Designing an antibody Fv against a Weeksellaceae peptidase

The target, a peptidase sequence that may be a single domain: MSTHLYIATAKKQYGKLAKGMFVEITIRNASRPPTQKEVLEAINEKYGDKTAVNGLSLSNFDIAKQ

The starting Fv: VH: QVQLQESGPGLVKPSETLSLTCTVSGGSISSSDDEWGWIRQPPGKGLEWIGSIYSDGQTSYNPSLKSRVTISVDTSKNQFSLKMNSMTAADTAVYYCARESSLSVDGNPGITTRAFDYWGQGTLVTVSS VL: QSALTQPPSVSGAPGQRVAISCTGSSANIGRGHGVHWYQQLPRTAPKLLIYGNNNRPSGVPDRFSGSQSGTSASLVITGLQPEDEADYFCQSTPISGTIRVFGTGTKVTVL

Co-folded model of the target and the binder:
């Protein structure tokens, strides 16, 4: 019954991904950080499809635990 | 290791433009993760971030200074530079260049933050008529 | 962005505990990428002391620790030493990650 909140923030522009775009990701019943898939899907849901495209990885983001 | 050295004039007349250069040695400015920043400190006072630049030219600026600041990078010279227009007495300060890089938090490689881990020695810039 | 608020000075005798507050807002400390602390010895450049609220770079003694709660952060020095006499600055990066906000600075005096 654990809930962990993470913020992933884009370090710089990459295509449609703008510097400072961010997502909040809740991970339930685990204390692991978000995966690449979780971050990129959250970005596309918040900012529109194809904002996070092929070539992006977790290294394009700073991930902070809240 | 990485070393940063500021250079430029120590005296600037009011209304004129400050130009400073930071030379990076012991490492390459071209690393895609590193940001190169300018921070200033009025004598006896606190630190103020001016702005930062990636080696690909992408910048971020302090909103209170953005209208008169330009930061640029010259990767062939391993240098980045600050230009600040319309200088006044309030701009008298020690100007530092610094490197900002990703650091792992709590021993977890998936959790990072960015901090200024290398600083130049600073150069005093006085604005006086 | 306004500077983060720190007390101008704190003091303690050798061996004592001192704490330095760093107060901001929900826009710069409350959520984001953590608070960093820099030590500036007299007539020197700042040096990274604590990053991401409570992480120590190699070589920083464990008598330095940090924390963050709500819109404030704290640096604690236990077992205060004469060489700890310096200026200390906090720094934050807000949730968007695009700006950097420094504190007003605190002079630590060892009595």
């Amino acid at each position: 019954m654990s809930t962990h909140l993470y913020i992933a923030t884009a370090k710089k522009q990459y295509g449609k991904l703008a510097k400072g775009m961010f997502v909040e990701i809740t991970i339930r019943n685990a204390s692991r950080p978000p995966t690449q898939k979780e971050v990129l899907e959250a970005i596309n849901e918040k900012y529109g499809d194809k904002t996070a495209v092929n070539g992006l990885s977790l290294s394009n983001f700073d991930i902070a635990k809240q | 290791q990485v070393q940063l050295q500021e250079s430029g004039p120590g005296l600037v007349k009011p209304s004129e433009t400050l130009s400073l250069t930071c030379t990076v040695s012991g490492g390459s400015i071209s690393s895609s993760d590193d940001e190169w920043g300018w921070i200033r400190q009025p004598p006896g006072k606190g630190l103020e971030w001016i702005g930062s630049i990636y080696s690909d030219g992408q910048t971020s600026y302090n909103p209170s200074l953005k209208s008169r600041v330009t930061i640029s990078v010259d990767t062939s010279k391993n240098q980045f530079s600050l230009k600040m227009n319309s200088m006044t007495a309030a701009d008298t300060a020690v100007y530092y260049c610094a490197r900002e890089s990703s650091l792992s938090v709590d021993g977890n490689p998936g959790i990072t933050t960015r901090a200024f881990d290398y600083w130049g020695q600073g150069t005093l810039v006085t604005v006086s008529s | 962005q306004s500077a983060l608020t720190q007390p101008p000075s704190v003091s303690g005798a050798p061996g004592q505990r001192v704490a330095i507050s760093c107060t901001g807002s929900s826009a710069n400390i409350g959520r984001g990428h953590g608070v960093h602390w820099y030590q500036q010895l007299p007539r020197t450049a700042p040096k990274l002391l604590i990053y991401g609220n409570n992480n120590r770079p190699s070589g920083v003694p464990d008598r330095f620790s940090g924390s963050q709660s709500g819109t404030s952060a704290s640096l604690v020095i236990t077992g205060l030493q004469p060489e700890d006499e310096a200026d200390y600055f906090c720094q934050s990066t807000p949730i968007s990650g695009t700006i950097r906000v420094f504190g007003t600075g605190t002079k630590v005096t060892v009595l």

Numbering runs sequentially along each chain. Binder residues are marked VH or VL, and unmarked residues belong to the target. All structures and outcomes here come from computation, and none has been measured.

The site combines a lysine-rich loop with neighbouring strands. Target Lys11, Lys12 and Lys19 form salt bridges with VH Asp33, Asp56 and Glu35, respectively. CDR-H3 lies against target Tyr6, Pro33, Asp62 and Ile63, while the VL loops reach Ile7, Thr9, Phe22, Glu24, Ala64 and Gln66.

1. What happens with VH p.Glu35Arg in CDR-H1 and VL p.Gly97Pro in CDR-L3? Result: The pair is expected to hurt. The salt bridge from VH Glu35 to target Lys19 disappears, as does the faint contact of VL Gly97 with Thr9, and neither replacement finds a steady partner. Reversing a charge beside a lysine is a likely cause, though the proline may contribute. The starting design stays.

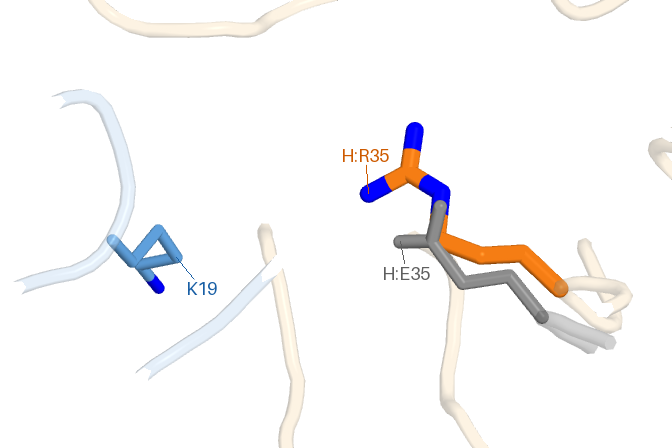
VH p.Glu35Arg near target Lys19, with the old side chain gray, the new one orange and target residues blue. These views use one predicted model apiece and draw its polar contacts as dashes; the text goes by what most predictions agree on, which may be fewer bonds.

2. How does VL p.Thr98Ile in CDR-L3 fare? Result: It gives a better predicted binder and becomes the best design so far. Both threonine and isoleucine rest against target Lys19. A lysine has a long hydrocarbon stem beneath its charge, which the more hydrophobic isoleucine plausibly suits better.

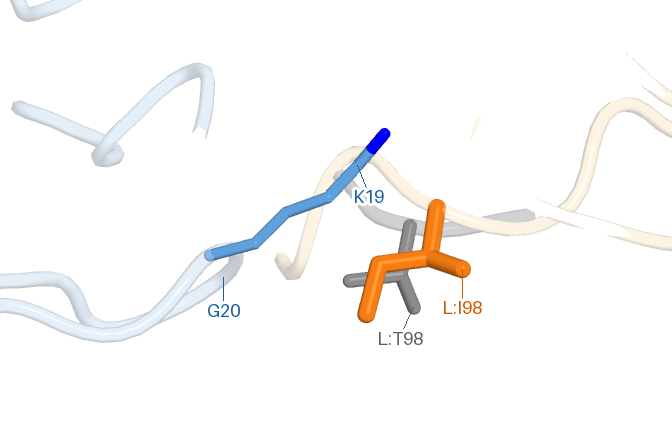
VL p.Thr98Ile with target Lys19 and Gly20.

3. What follows from VH p.Ser60Arg in CDR-H2, VH p.Gly110Asp in CDR-H3 and VL p.Gly97Asp? Result: Predicted binding is far poorer, and all are dropped. VH Arg60 presses on target Lys19, VH Asp110 meets nonpolar Pro33, and VL Asp97 makes no lasting contact. The salt bridge to Lys19 goes, along with hydrogen bonds to Lys11 and Thr9. The new charges look mismatched, but their effects cannot be separated.

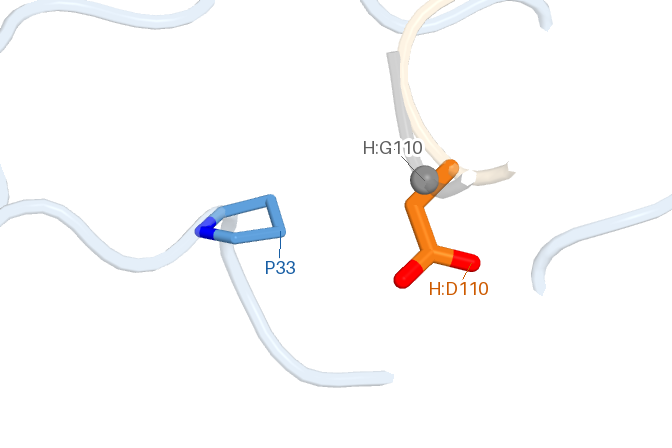
VH p.Gly110Asp with target Pro33.

4. What about VH p.Asp56Arg in CDR-H2, VL p.Gly32Ile in CDR-L1 and VL p.Ser96Arg in CDR-L3? Result: Together they are expected to hurt badly and are discarded. The complex cannot be modelled reliably, so the new contacts are unknown. Previously, VH Asp56 paired with target Lys12, the VL Gly32 backbone bonded to Gln66, and VL Ser96 grazed Thr9, Ala10 and Gly20. Charge reversal or crowding could be responsible.

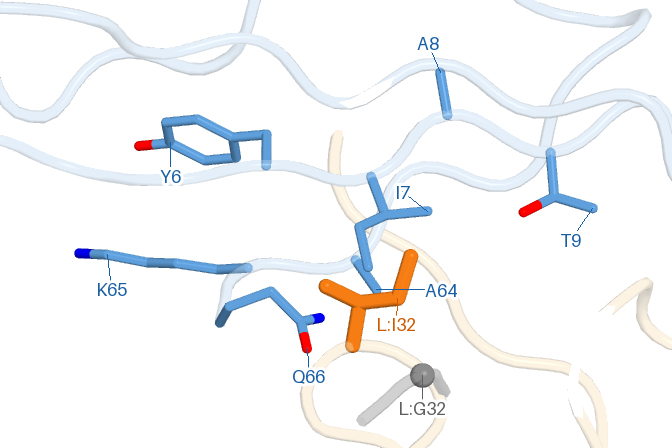
VL p.Gly32Ile, laid onto the earlier design's pose, with target Tyr6 to Thr9 and Ala64 to Gln66.

5. What does VH p.Ser102Trp do in CDR-H3? Result: This variant is a much poorer predicted binder, so serine stays. Its hydrogen bonds to target Lys11 and Asp62 give way to plain contact with tryptophan, and VH Arg114 loses touch with Asp62. A bulky ring seems ill suited to this charged spot.

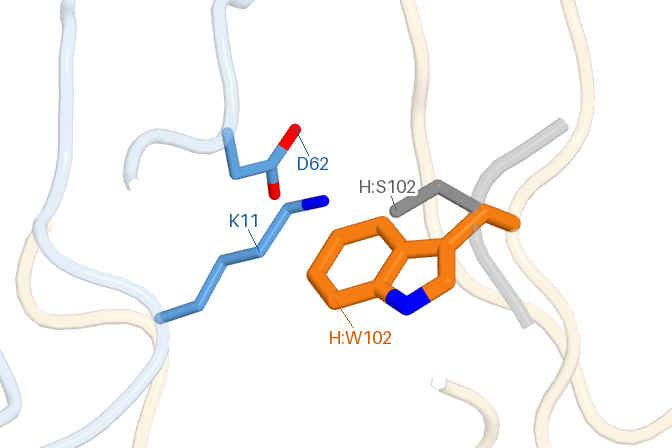
VH p.Ser102Trp with target Lys11 and Asp62.

6. Where do VH p.Tyr54Lys and VH p.Ser60Ala, both in CDR-H2, lead? Result: They are expected to hurt greatly and are not kept. VH Tyr54 had bonded to the backbone of target Lys11 and leaned on Lys12, while VH Ser60 brushed Lys19. Neither replacement holds a contact, and the pose changes. Trading the ring for a positive charge among lysines is the likelier culprit.

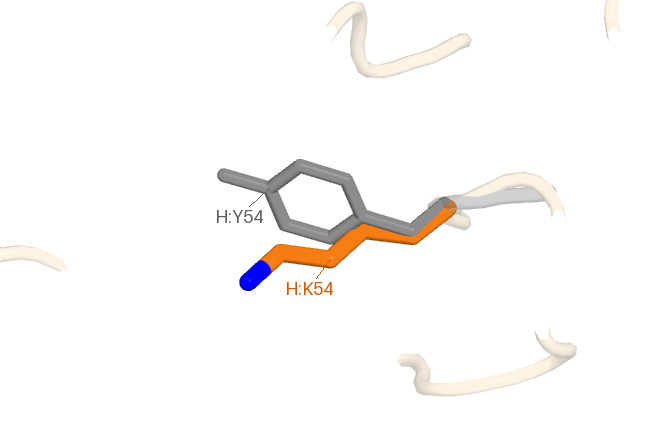
VH p.Tyr54Lys, with the old binder laid onto the new pose and no target residue near enough to draw.

7. What comes of VH p.Gly110Phe? Result: Little change is predicted, and the best design so far stands. Glycine only skims target Pro33 and Ile63, whereas phenylalanine settles against Pro33 and the helix residue Leu58. The ring fits this nonpolar patch without a clear gain.

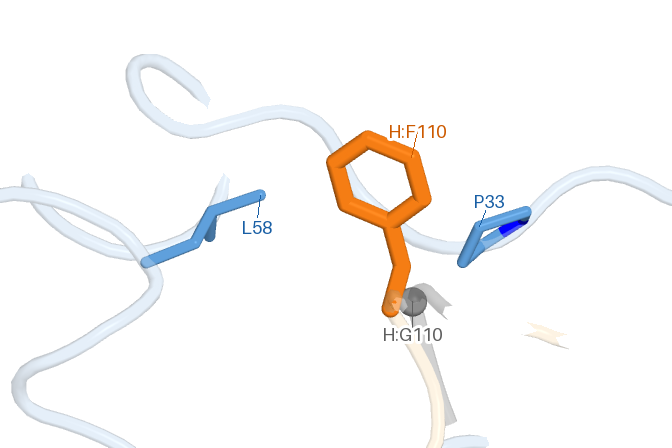
VH p.Gly110Phe with target Pro33 and Leu58.

8. And next door, VH p.Ile111Phe? Result: Predicted binding stays about level, so it is not adopted. Phenylalanine keeps the isoleucine's contacts with target Tyr6, Pro33 and Ile63 and also reaches Lys65. Either hydrophobic shape appears to serve.

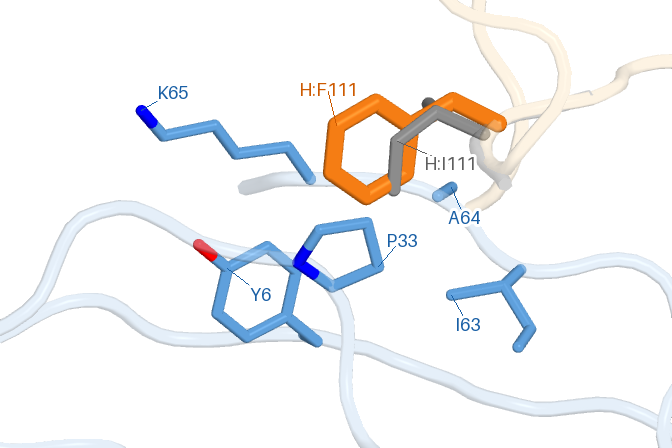
VH p.Ile111Phe with target Tyr6, Pro33 and Ile63 to Lys65.

9. How does VH p.Ser60Pro compare? Result: A poorer predicted binder emerges and is set aside. Proline sits more firmly against target Lys19 than serine does, and new hydrogen bonds form elsewhere, but VH Ser102 loses its bond to Lys11. These mixed changes do not clearly explain the decline.

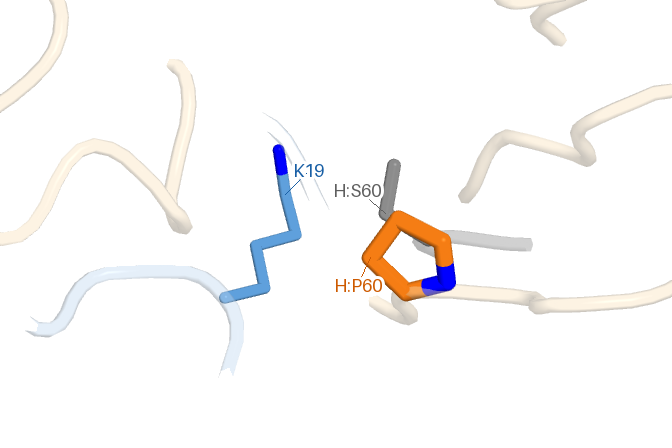
VH p.Ser60Pro with target Lys19.

10. What is the effect of VL p.Ser96His? Result: It is expected neither to help nor to hurt, and serine remains. Light touches on target Thr9, Ala10 and Gly20 become firmer contact with Gly20. That glycine, lacking a side chain, apparently leaves room for a larger neighbour.

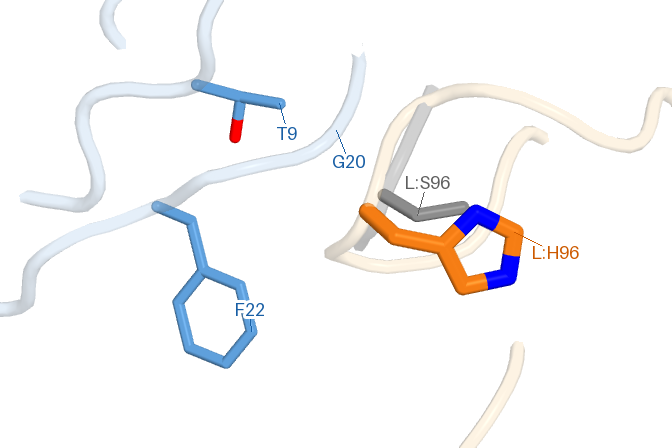
VL p.Ser96His with target Thr9, Gly20 and Phe22.

11. What if VH p.Ile111Phe joins VL p.Gly32Ser and VL p.His33Tyr in CDR-L1? Result: The combination is expected to hurt and is dropped. VH Phe111 extends to target Ala64 and Lys65. VL Tyr33 keeps the histidine's contacts with Thr9, Asp62 and Ala64, adding Ile7, Ile63 and hydrogen bonds to the target backbone. VL Ser32, however, loses the glycine's backbone bond to Gln66. Since the VH substitution was neutral alone, suspicion falls on the VL pair.

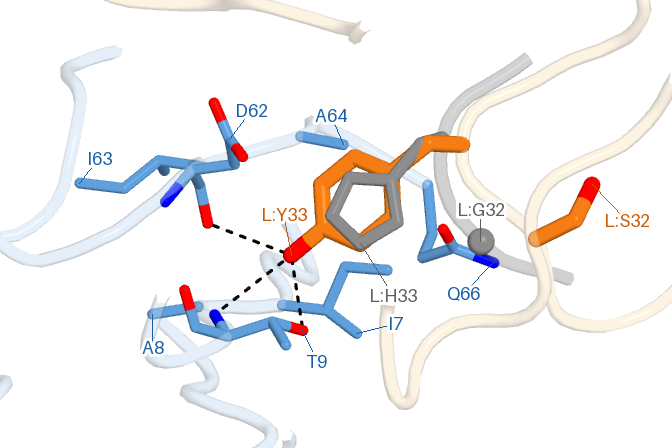
VL p.His33Tyr and p.Gly32Ser with target Ile7 to Thr9, Asp62 to Ala64 and Gln66.

12. What does VH p.Thr112Ser do in CDR-H3? Result: The prediction hardly moves, and threonine is retained. Both residues hydrogen bond to target Asp62 and pair backbone to backbone with Ile63, suggesting that threonine's methyl group is dispensable.

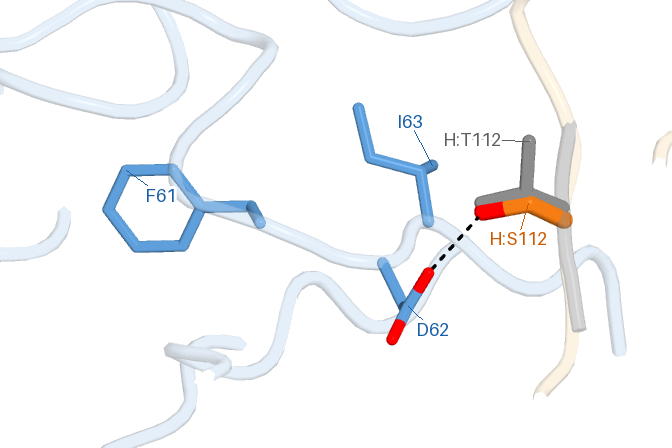
VH p.Thr112Ser with target Phe61, Asp62 and Ile63.

13. How do VL p.His33Phe and VL p.Ser96Arg fare together? Result: They are expected to help, and both enter the best design so far. VL Phe33 gives up the histidine's hydrogen bond to target Thr9 but covers Ile7, Thr9 and Asp62 to Ala64. VL Arg96 lies along Gly20 and Phe22, which serine grazed or missed. Broader coverage of the strands may outweigh lost hydrogen bonds, including that from VH Ser102 to Lys11. Neither substitution is isolated, but VL Arg96, also present in step 4, can evidently be accommodated.

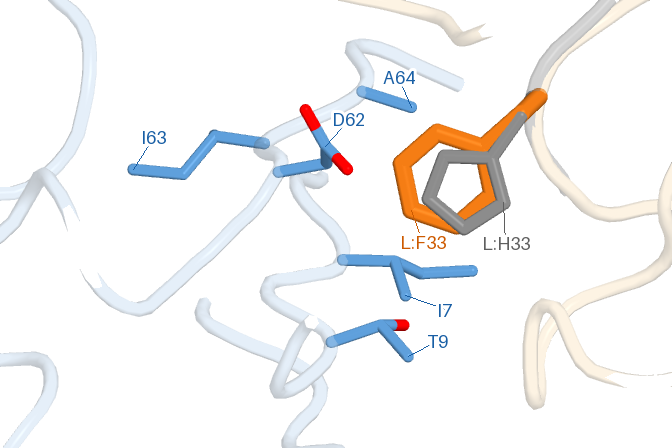
VL p.His33Phe with target Ile7, Thr9 and Asp62 to Ala64.

14. What follows from VH p.Ile111Tyr with VL p.Arg100Asp in CDR-L3? Result: Predicted binding is much the same, and neither is kept. Tyrosine preserves the contacts with target Tyr6, Pro33 and Ile63 and adds Lys65. Aspartate removes a like charge near Lys19 but forms no salt bridge. Hydrogen bonds appear elsewhere while VL Ile95 leaves Ile7, so gains and losses may cancel.

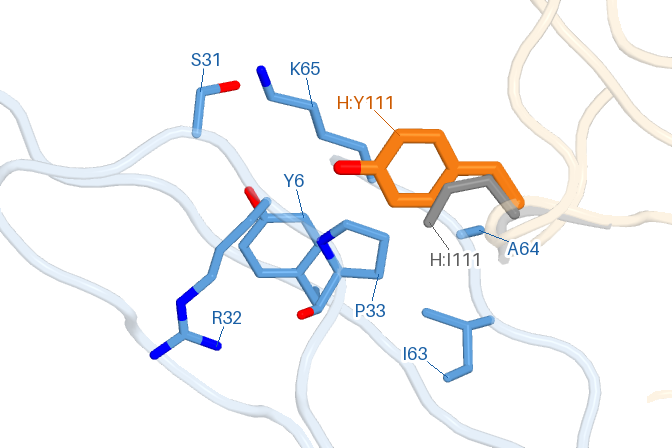
VH p.Ile111Tyr with target Tyr6, Ser31 to Pro33 and Ile63 to Lys65.

15. What about VH p.Tyr54Ser, VL p.Arg31Ala in CDR-L1 and VL p.Ile98Phe? Result: The outcome is a far poorer predicted binder, which is discarded. No trustworthy pose emerges. The substitutions remove the VH ring against target Lys11 and Lys12 and the VL salt bridge to Glu24, while enlarging the residue against Lys19 and Gly20. Any of these could matter.

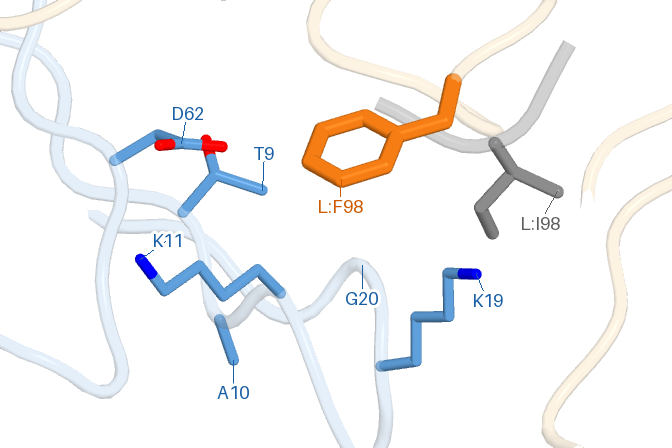
VL p.Ile98Phe with target Thr9 to Lys11, Lys19, Gly20 and Asp62.

16. What comes of VH p.Ser32Tyr in CDR-H1, VL p.Gly32Asp and VL p.Ile95Ser in CDR-L3? Result: These are expected to hurt severely and are left behind. The binder's placement becomes uncertain. Before, VH Ser32 skimmed target Lys12, VL Gly32 bonded to Gln66, and VL Ile95 covered Ile7 and Phe22. Losing that hydrophobic cover is one plausible cause, and replacing the glycine another.

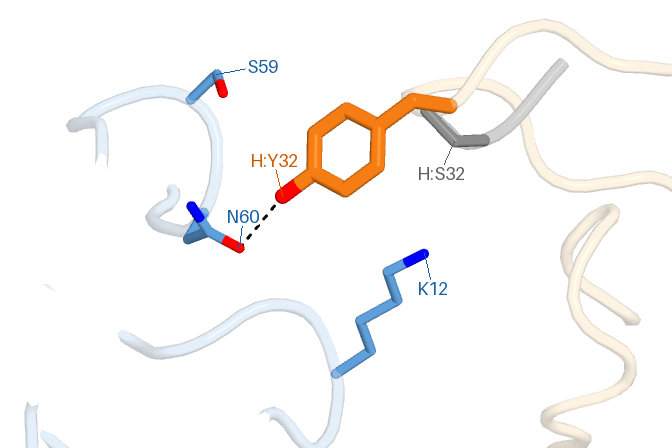
VH p.Ser32Tyr with target Lys12, Ser59 and Asn60.

17. What happens when VH p.Gly110Phe, p.Ile111Phe and p.Ala115Val combine in CDR-H3? Result: They give a better predicted binder and are carried forward. Where glycine grazed target Ile63, VH Phe110 meets Pro33, Pro34, Leu58 and Ile63. VH Phe111 adds Ala64 and Lys65 to the isoleucine's contacts. VH position 115 has no steady target contact before or after. Each phenylalanine was neutral alone in an earlier background, so the gain may reflect cooperation between the rings, the intervening VL changes or an indirect effect of valine.

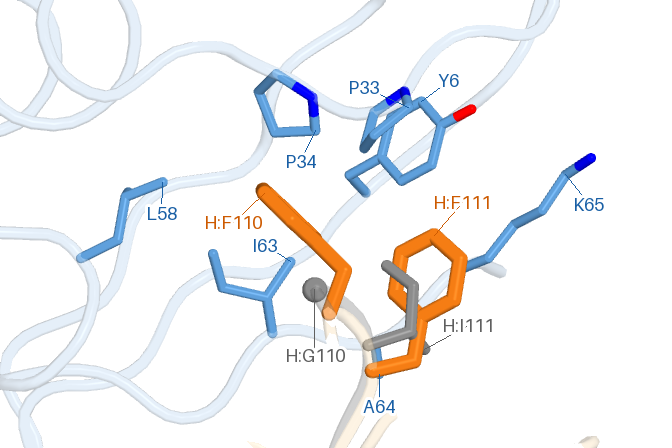
VH p.Ile111Phe and p.Gly110Phe with target Tyr6, Pro33, Pro34, Leu58 and Ile63 to Lys65.

The overall best design comes from step 17: VH: QVQLQESGPGLVKPSETLSLTCTVSGGSISSSDDEWGWIRQPPGKGLEWIGSIYSDGQTSYNPSLKSRVTISVDTSKNQFSLKMNSMTAADTAVYYCARESSLSVDGNPFFTTRVFDYWGQGTLVTVSS VL: QSALTQPPSVSGAPGQRVAISCTGSSANIGRGFGVHWYQQLPRTAPKLLIYGNNNRPSGVPDRFSGSQSGTSASLVITGLQPEDEADYFCQSTPIRGIIRVFGTGTKVTVL

It carries VH p.Gly110Phe, p.Ile111Phe and p.Ala115Val with VL p.His33Phe, p.Ser96Arg and p.Thr98Ile. It is a far better predicted binder than the start, with a confidently modelled interface.

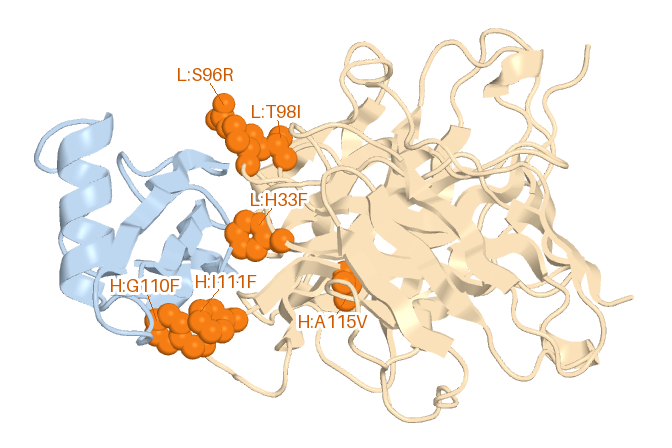
The final complex, with the target pale blue, the binder pale orange and side chains that differ from the start as orange spheres.

What does this target want? Around its lysines, the predictions favor keeping acidic VH Asp33, Glu35 and Asp56, aromatic VH Tyr54 and small, polar VH Ser102, with hydrophobic VL Ile98 against target Lys19. Across the strands, they favor VL Phe33 together with Arg96, alongside the retained VL Ile95, VL Arg31 facing target Glu24, and a small hydroxyl side chain at VH 112 for Asp62. The nonpolar patch around target Pro33, Leu58 and Ile63 suits phenylalanines at VH 110 and 111, in combination with VH Val115.

The predictions disfavor tryptophan at VH 102 and proline at VH 60. They also argue against new positive charges in VH facing the lysines and against replacing VH Tyr54 or VL Gly32, although those changes are only seen in combinations.